An arginine-rich helical surface poses a double problem: its charges must find partners or stay in water, while the nonpolar side chains among them offer a surface to cover. The target here is a DUF465 domain-containing protein from Rhodobacterales, possibly one domain of a longer chain, and the binder is a 94-residue minibinder. All structures and binding effects described are computed, with none measured in a laboratory.

Target sequence: MKHSVLDRVASISARVAALNRRKADLEEEIAAEELRPAPDGLRLRQLKARKLRIRDQLARYDGVLRTLKPLAGHAAARRGGLA

Starting binder: MSARERMREALRRLGEYAREEIASAEDNPALRAFIQVALPFADGRSAEEPEDLLYEVDDALFFLGNVEDERIRREGLRLARAAKEAVEEYMRSQ

Co-folded model of the target and the binder:
Amino acid sequence: MKHSVLDRVASISARVAALNRRKADLEEEIAAEELRPAPDGLRLRQLKARKLRIRDQLARYDGVLRTLKPLAGHAAARRGGLA
Amino acid sequence: MSARERMREALRRLGEYAREEIASAEDNPALRAFIQVALPFADGRSAEEPEDLLYEVDDALFFLGNVEDERIRREGLRLARAAKEAVEEYMRSQ
Repeated sequence: MKHSVLDRVASISARVAALNRRKADLEEEIAAEELRPAPDGLRLRQLKARKLRIRDQLARYDGVLRTLKPLAGHAAARRGGLA
Repeated sequence: MSARERMREALRRLGEYAREEIASAEDNPALRAFIQVALPFADGRSAEEPEDLLYEVDDALFFLGNVEDERIRREGLRLARAAKEAVEEYMRSQ
């Protein structure tokens, strides 16, 4: 496992950051809809379903990153171990 | 069969293959990572957007390329390449 594992970790981490932003946007949208005098029940169900799918996606990526860390995990130690 | 249906079927077949190989993933990090990414394809629980699906299939291709067992690598890559082509075809049809 070489530089390509580190590149893969970086790629997945960037997607995690983007998914967290999408999730935060959905949370704001849900809160705004819930504050309306007559919230749209169908829209709320759809937004909450999308949020749950993102949460599940994030959990999967966390598992993948934990699987990959042992393969990439000593790169910093090796690069800086002589310092 | 439509491009969308071909994409869904190719992804499902890749996910079902991942399910079949769960027992093989003991002490095999590349195969475990493949399964973690691909298993949701079996149930339609993966990313909804085609661009995100393409990222996940590319992850699967990367992980499968690091699987030492030739039988698993060959079959997995065959299915993952078919899934990639199907996702790309669907994206072109948009």

The binder initially meets the target with its second and third helices and the loop between them. Each round mutates the incumbent, the best design so far, and is judged against it.

## Round 1: position 62

p.Phe62Met is predicted to be very harmful. In the binder's third helix, Phe62 lies against target Ser4, Val5 and Arg8; the methionine variant has no reliable binding pose. A flexible chain probably cannot replace the broad, rigid face of the ring.

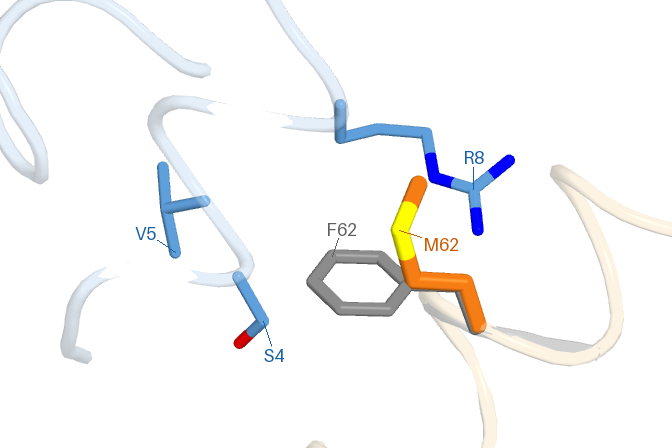
p.Phe62Met overlaid on the earlier pose beside target Ser4, Val5 and Arg8, with the old side chain gray, the new orange and target residues blue. Throughout, dashed lines are the polar contacts of just the one model drawn; a bond that most other predictions lack is treated as absent in the text.

## Round 2: position 55

p.Tyr55Trp is predicted to be harmless, with no clear gain. Both rings rest against target Arg15 from the third helix, suggesting that either aromatic face suits the arginine. The incumbent keeps tyrosine.

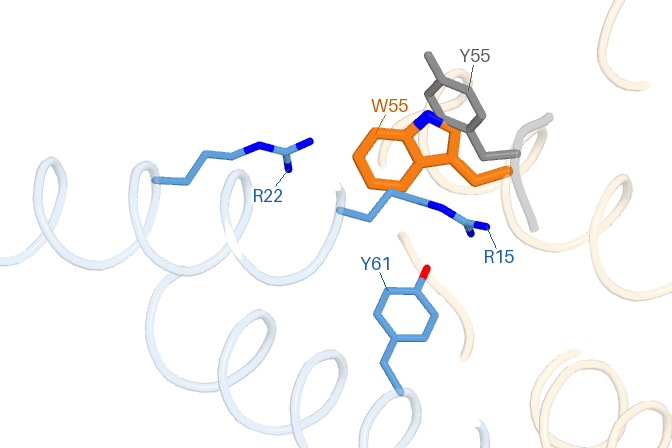
p.Tyr55Trp with target Arg15, Arg22 and Tyr61.

## Round 3: position 63

p.Phe63Trp comes out far behind in the prediction. Binder Phe63 nestles against target Arg8, Val64 and Leu68, whereas with tryptophan the model cannot place the binder with confidence. The larger ring may not fit this space.

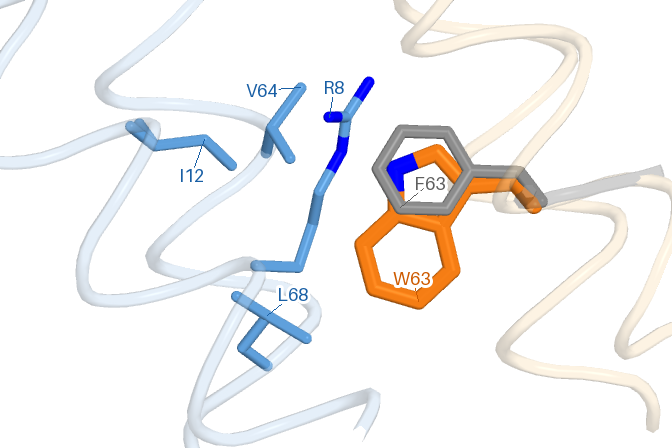
p.Phe63Trp with target Arg8, Ile12, Val64 and Leu68.

## Round 4: position 29

p.Pro29Leu makes binding much less likely, by the model. Pro29, in the binder's second helix, only grazes target Thr67 and Leu71, yet leucine leaves no dependable pose. Proline's compact shape or backbone constraint may matter more than these light contacts suggest.

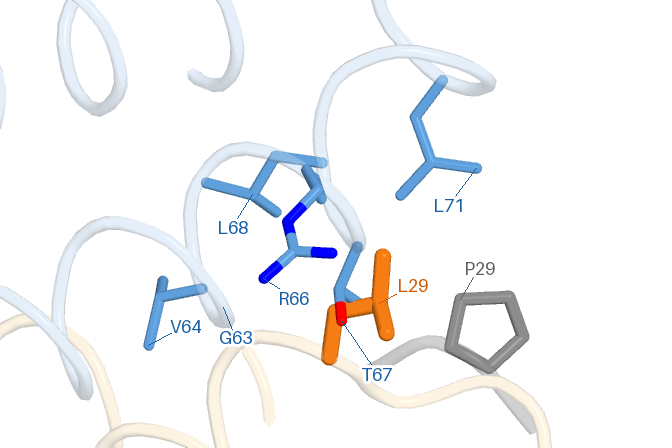
p.Pro29Leu overlaid on the earlier pose, near target Val64, Thr67 and Leu71.

## Round 5: position 33

With p.Ala33Tyr, predicted affinity is far lower. Alanine on the second helix just brushes target Val64 and Thr67, and tyrosine yields no convincing complex. The helices probably approach too closely here to admit a ring.

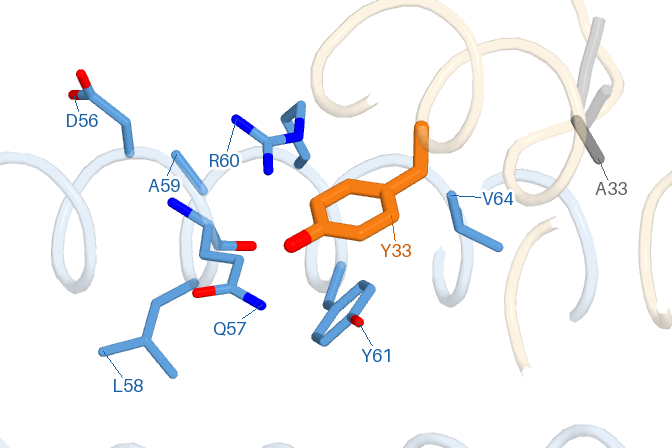
p.Ala33Tyr overlaid on the earlier pose, near target Arg60, Tyr61 and Val64.

## Round 6: position 57

p.Val57Ala is predicted to be helpful. Neither side chain makes lasting contact with the target, but neighboring binder Asp58 gains a salt bridge to target Arg8. The effect seems indirect, perhaps through alanine's preference for helices or a small adjustment in packing. This variant becomes the incumbent.

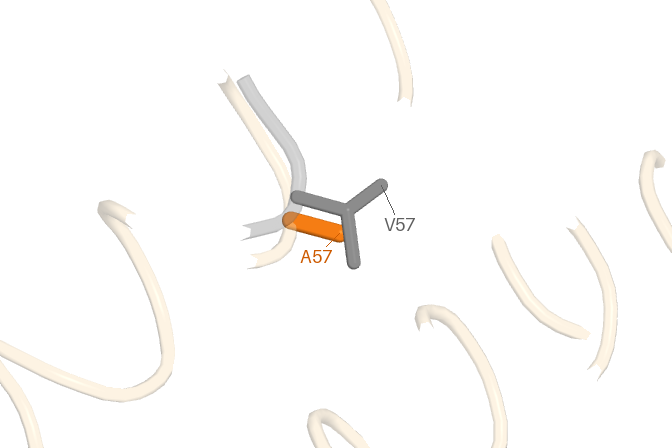
p.Val57Ala, with no target residue close enough to draw.

## Round 7: positions 30, 32 and 63

p.Ala30Met + p.Arg32Asp + p.Phe63Met comes out far behind in the prediction. In the incumbent, Ala30 has no steady target partner, Arg32 leans on target Thr67, and Phe63 occupies its nonpolar patch. The variant has no trustworthy pose. Losing the ring or adding an acid could be responsible, but the three changes cannot be separated.

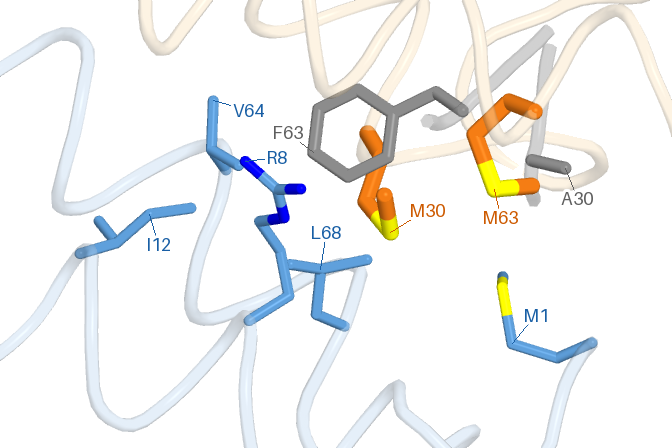
p.Phe63Met and p.Ala30Met overlaid on the earlier pose, with target Met1, Arg8, Ile12, Val64 and Leu68.

## Round 8: position 66

p.Asn66Gln leaves predicted affinity about level. Asparagine has no persistent contact in this incumbent, and the longer amide only skims target Val5. Binder Glu56 also loses touch with target Tyr61, at no evident net cost. Asparagine stays.

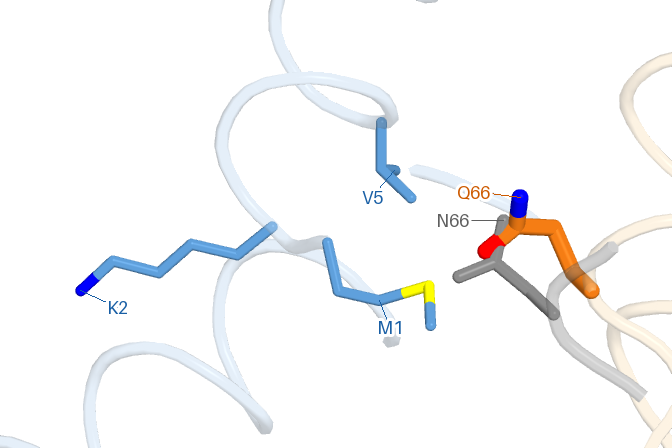
p.Asn66Gln with target Met1, Lys2 and Val5.

## Round 9: position 30

p.Ala30Phe comes out ahead in the prediction and is carried forward. Where alanine makes no steady contact, phenylalanine reaches from the second helix to target Val5, Leu68 and Leu71. Covering these nonpolar side chains plausibly explains the gain.

Elsewhere, binder Gln36 gains contact with target Gly63, and binder Ser46 a backbone hydrogen bond to target Arg53. Binder Glu56 and Phe63 part from target Tyr61 and Arg8, respectively.

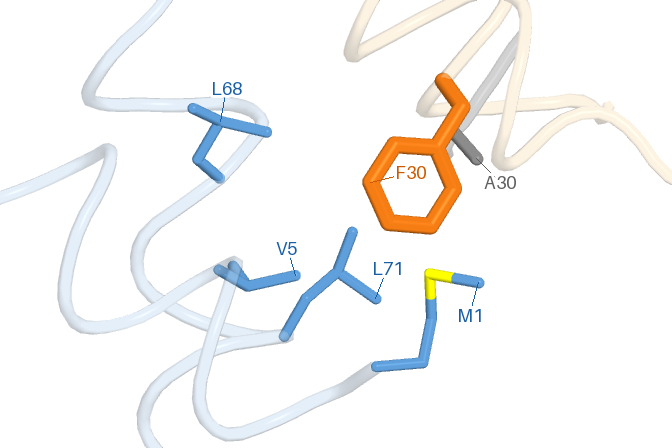
p.Ala30Phe with target Met1, Val5, Leu68 and Leu71.

## Round 10: position 51

p.Glu51Arg is predicted to be harmless but no better, and is not kept. Neither residue engages the target, which may explain why the third helix tolerates this charge reversal. Binder Glu48 gains a salt bridge to target Arg50, and binder Glu56 recovers target Tyr61, without a clear benefit.

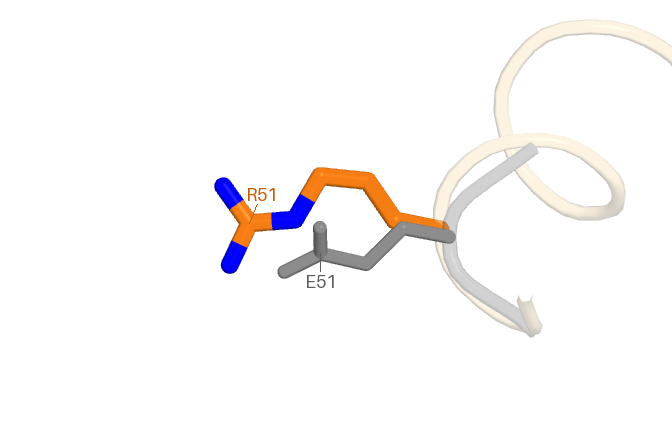
p.Glu51Arg, with no target residue within drawing range.

## Round 11: position 21

With p.Glu21Asn, the model finds binding much less likely. Glu21, in the binder's first helix, has no steady target contact, yet the variant lacks a credible pose. Contacts do not explain this; asparagine, a poor helix former, may unsettle the fold.

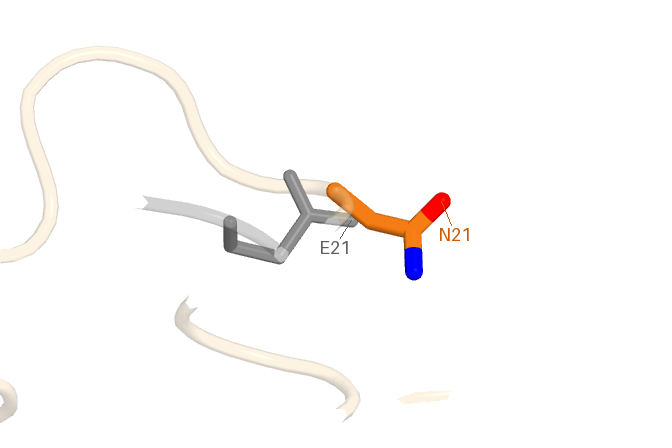
p.Glu21Asn overlaid on the earlier pose, with no target residue near enough to show.

## Round 12: positions 40, 66 and 87

p.Pro40Arg + p.Asn66Glu + p.Val87Ile is predicted to be strongly harmful, and the binder adopts a different pose. Pro40 rests on target Arg60; its replacement pairs with target Asp56 but sits near the like charges of target Arg53 and Arg60. Binder Asn66 touches target Met1, whereas Glu66 forms a salt bridge and backbone hydrogen bond with target Arg8. Binder position 87 stays out of contact. Repulsion is a plausible cause, though no mutation is isolated.

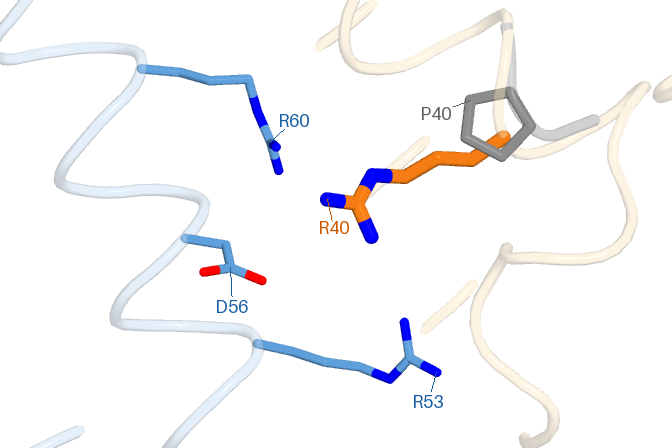
p.Pro40Arg with target Arg53, Asp56 and Arg60, the old binder overlaid on the new pose.

## Round 13: position 29

p.Pro29Ala gives much lower predicted affinity. Proline now packs against target Leu71, while alanine meets target Val64 in a shifted pose. Binder Phe30 also moves to Val64, abandoning target Val5 and Leu71. Since both larger and smaller replacements fare badly, proline itself probably helps position this helix.

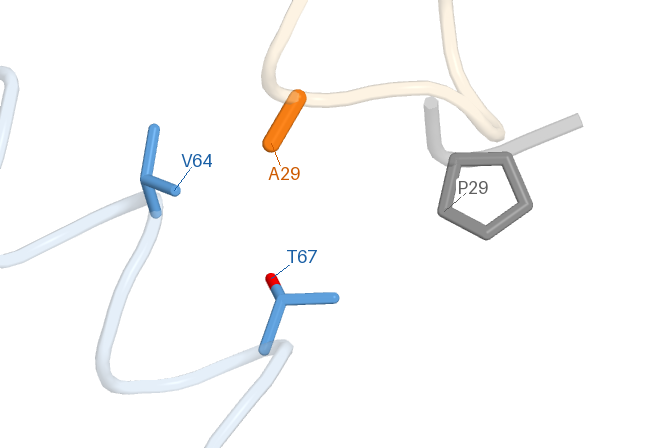
p.Pro29Ala with target Val64 and Thr67, the old binder overlaid on the new pose.

## Round 14: position 59

p.Asp59Gln falls far behind in the prediction. From the third helix, aspartate forms salt bridges with both target Arg8 and Arg15; neutral glutamine instead rests on target Ile12. Binder Asp52 picks up Arg15, and binder Tyr55 and Glu56 gain hydrogen bonds to target Ser11 and Tyr61. These apparently cannot replace a charge held between two arginines.

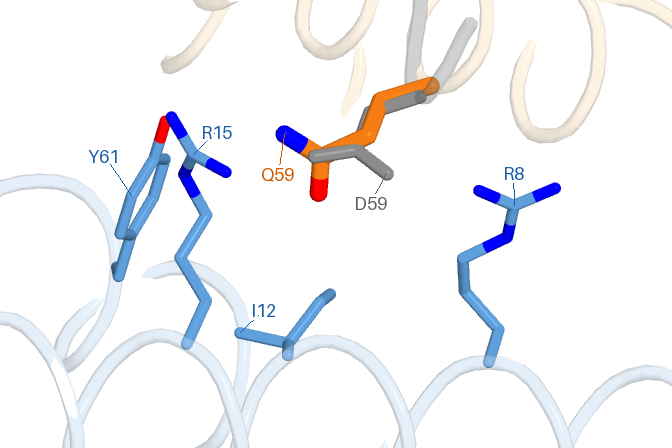
p.Asp59Gln with target Arg8, Ile12, Arg15 and Tyr61.

## Round 15: positions 46, 51 and 60

p.Ser46Gly + p.Glu51Arg + p.Ala60Phe is more likely to bind, by the model, and becomes the incumbent. In the loop, serine's backbone hydrogen bond to target Arg53 gives way to glycine's glancing contact with target Arg60. Binder positions 51 and 60 have no steady target contact before or after.

Binder Asp52 gains a hydrogen bond to target Gln57, and binder Glu56 trades its salt bridge with target Arg60 for packing and hydrogen bonding with target Tyr61. Binder Asp58 loses target Arg8. Loop flexibility or internal packing may contribute, but no single mutation can be credited; p.Glu51Arg alone is neutral in round 10.

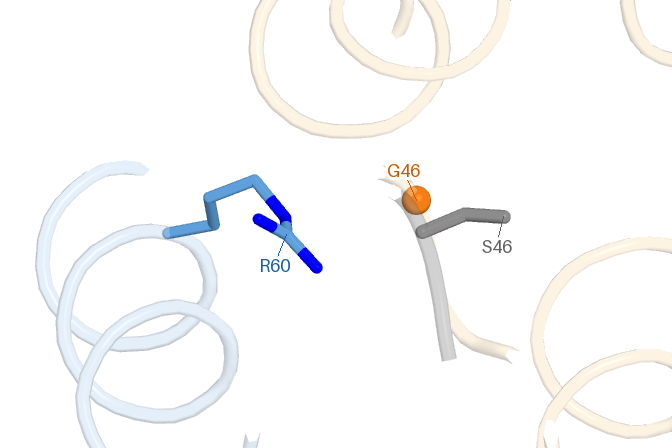
p.Ser46Gly with target Arg60.

## Round 16: position 33

p.Ala33Phe is predicted to be severely harmful. Alanine sits against target Val64, and phenylalanine leaves the pose unresolved. Tyrosine does the same, so ring bulk is a likelier cause than the hydroxyl.

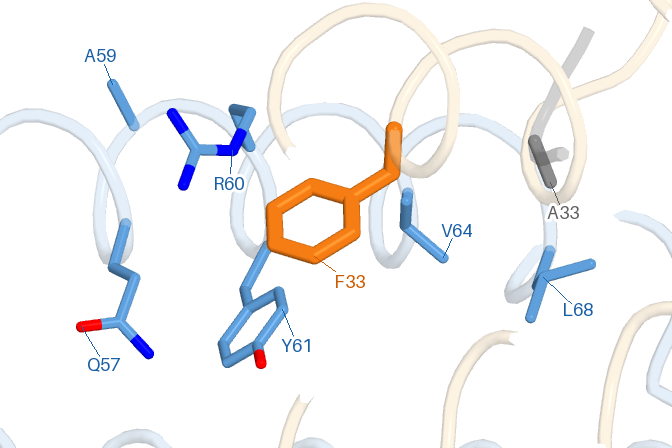
p.Ala33Phe overlaid on the earlier pose, near target Arg60, Tyr61, Val64 and Leu68.

## Round 17: positions 4, 29 and 82

With p.Arg4Glu + p.Pro29Ala + p.Ala82Glu, predicted affinity drops sharply. Binder positions 4 and 82 remain without steady target contacts. The pose shifts, position 29 exchanges target Leu71 for Val64, and binder Phe30 again loses target Val5 and Leu71. The resemblance to round 13 suggests that losing proline is enough, although the glutamates may contribute.

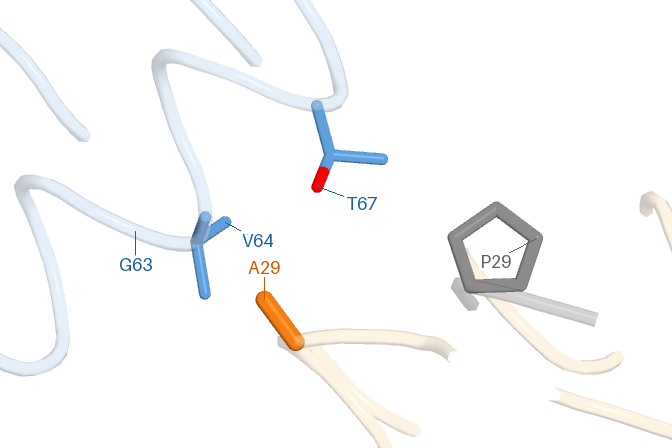
p.Pro29Ala with target Gly63, Val64 and Thr67, the old binder overlaid on the new pose.

## The final design and its interface

The best design is the incumbent from round 15, carrying p.Ala30Phe + p.Ser46Gly + p.Glu51Arg + p.Val57Ala + p.Ala60Phe. It comes out far ahead of the start in the prediction, with a confidently modelled interface.

Final binder: MSARERMREALRRLGEYAREEIASAEDNPFLRAFIQVALPFADGRGAEEPRDLLYEADDFLFFLGNVEDERIRREGLRLARAAKEAVEEYMRSQ

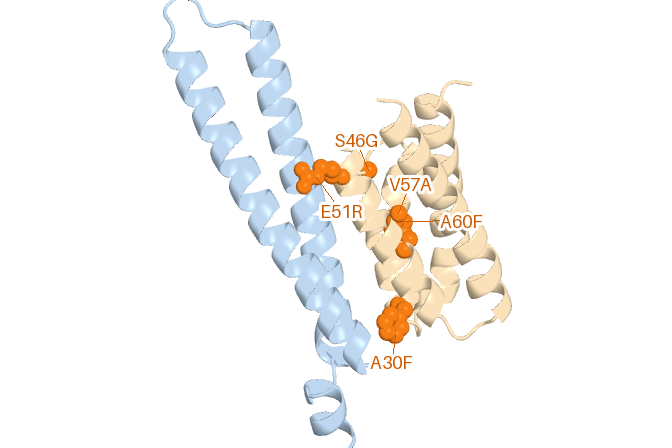
The final complex, with the target pale blue, the binder pale orange and side chains that differ from the start as orange spheres.

The predictions favor phenylalanine at binder positions 30, 62 and 63, together covering target Val5, Val64, Leu68 and Leu71. Beside these rings, they favor proline at binder position 29 and a small residue at 33, where the second helix lies close to the target.

For the target's arginines, they favor binder Asp59 between Arg8 and Arg15, with tyrosine or tryptophan at binder position 55 against Arg15. Binder Glu48 and Asp52 pair with target Arg53 and Arg22, and binder Glu56 meets target Tyr61, though these three acids are never mutated.

The predictions argue against rings at binder position 33, methionine at 62, tryptophan at 63, replacing Pro29 and neutralizing Asp59; more tentatively, they disfavor positive charge at 40. Positions outside the interface also deserve care, since alanine at binder position 57 is predicted to help and asparagine at 21 to do great harm.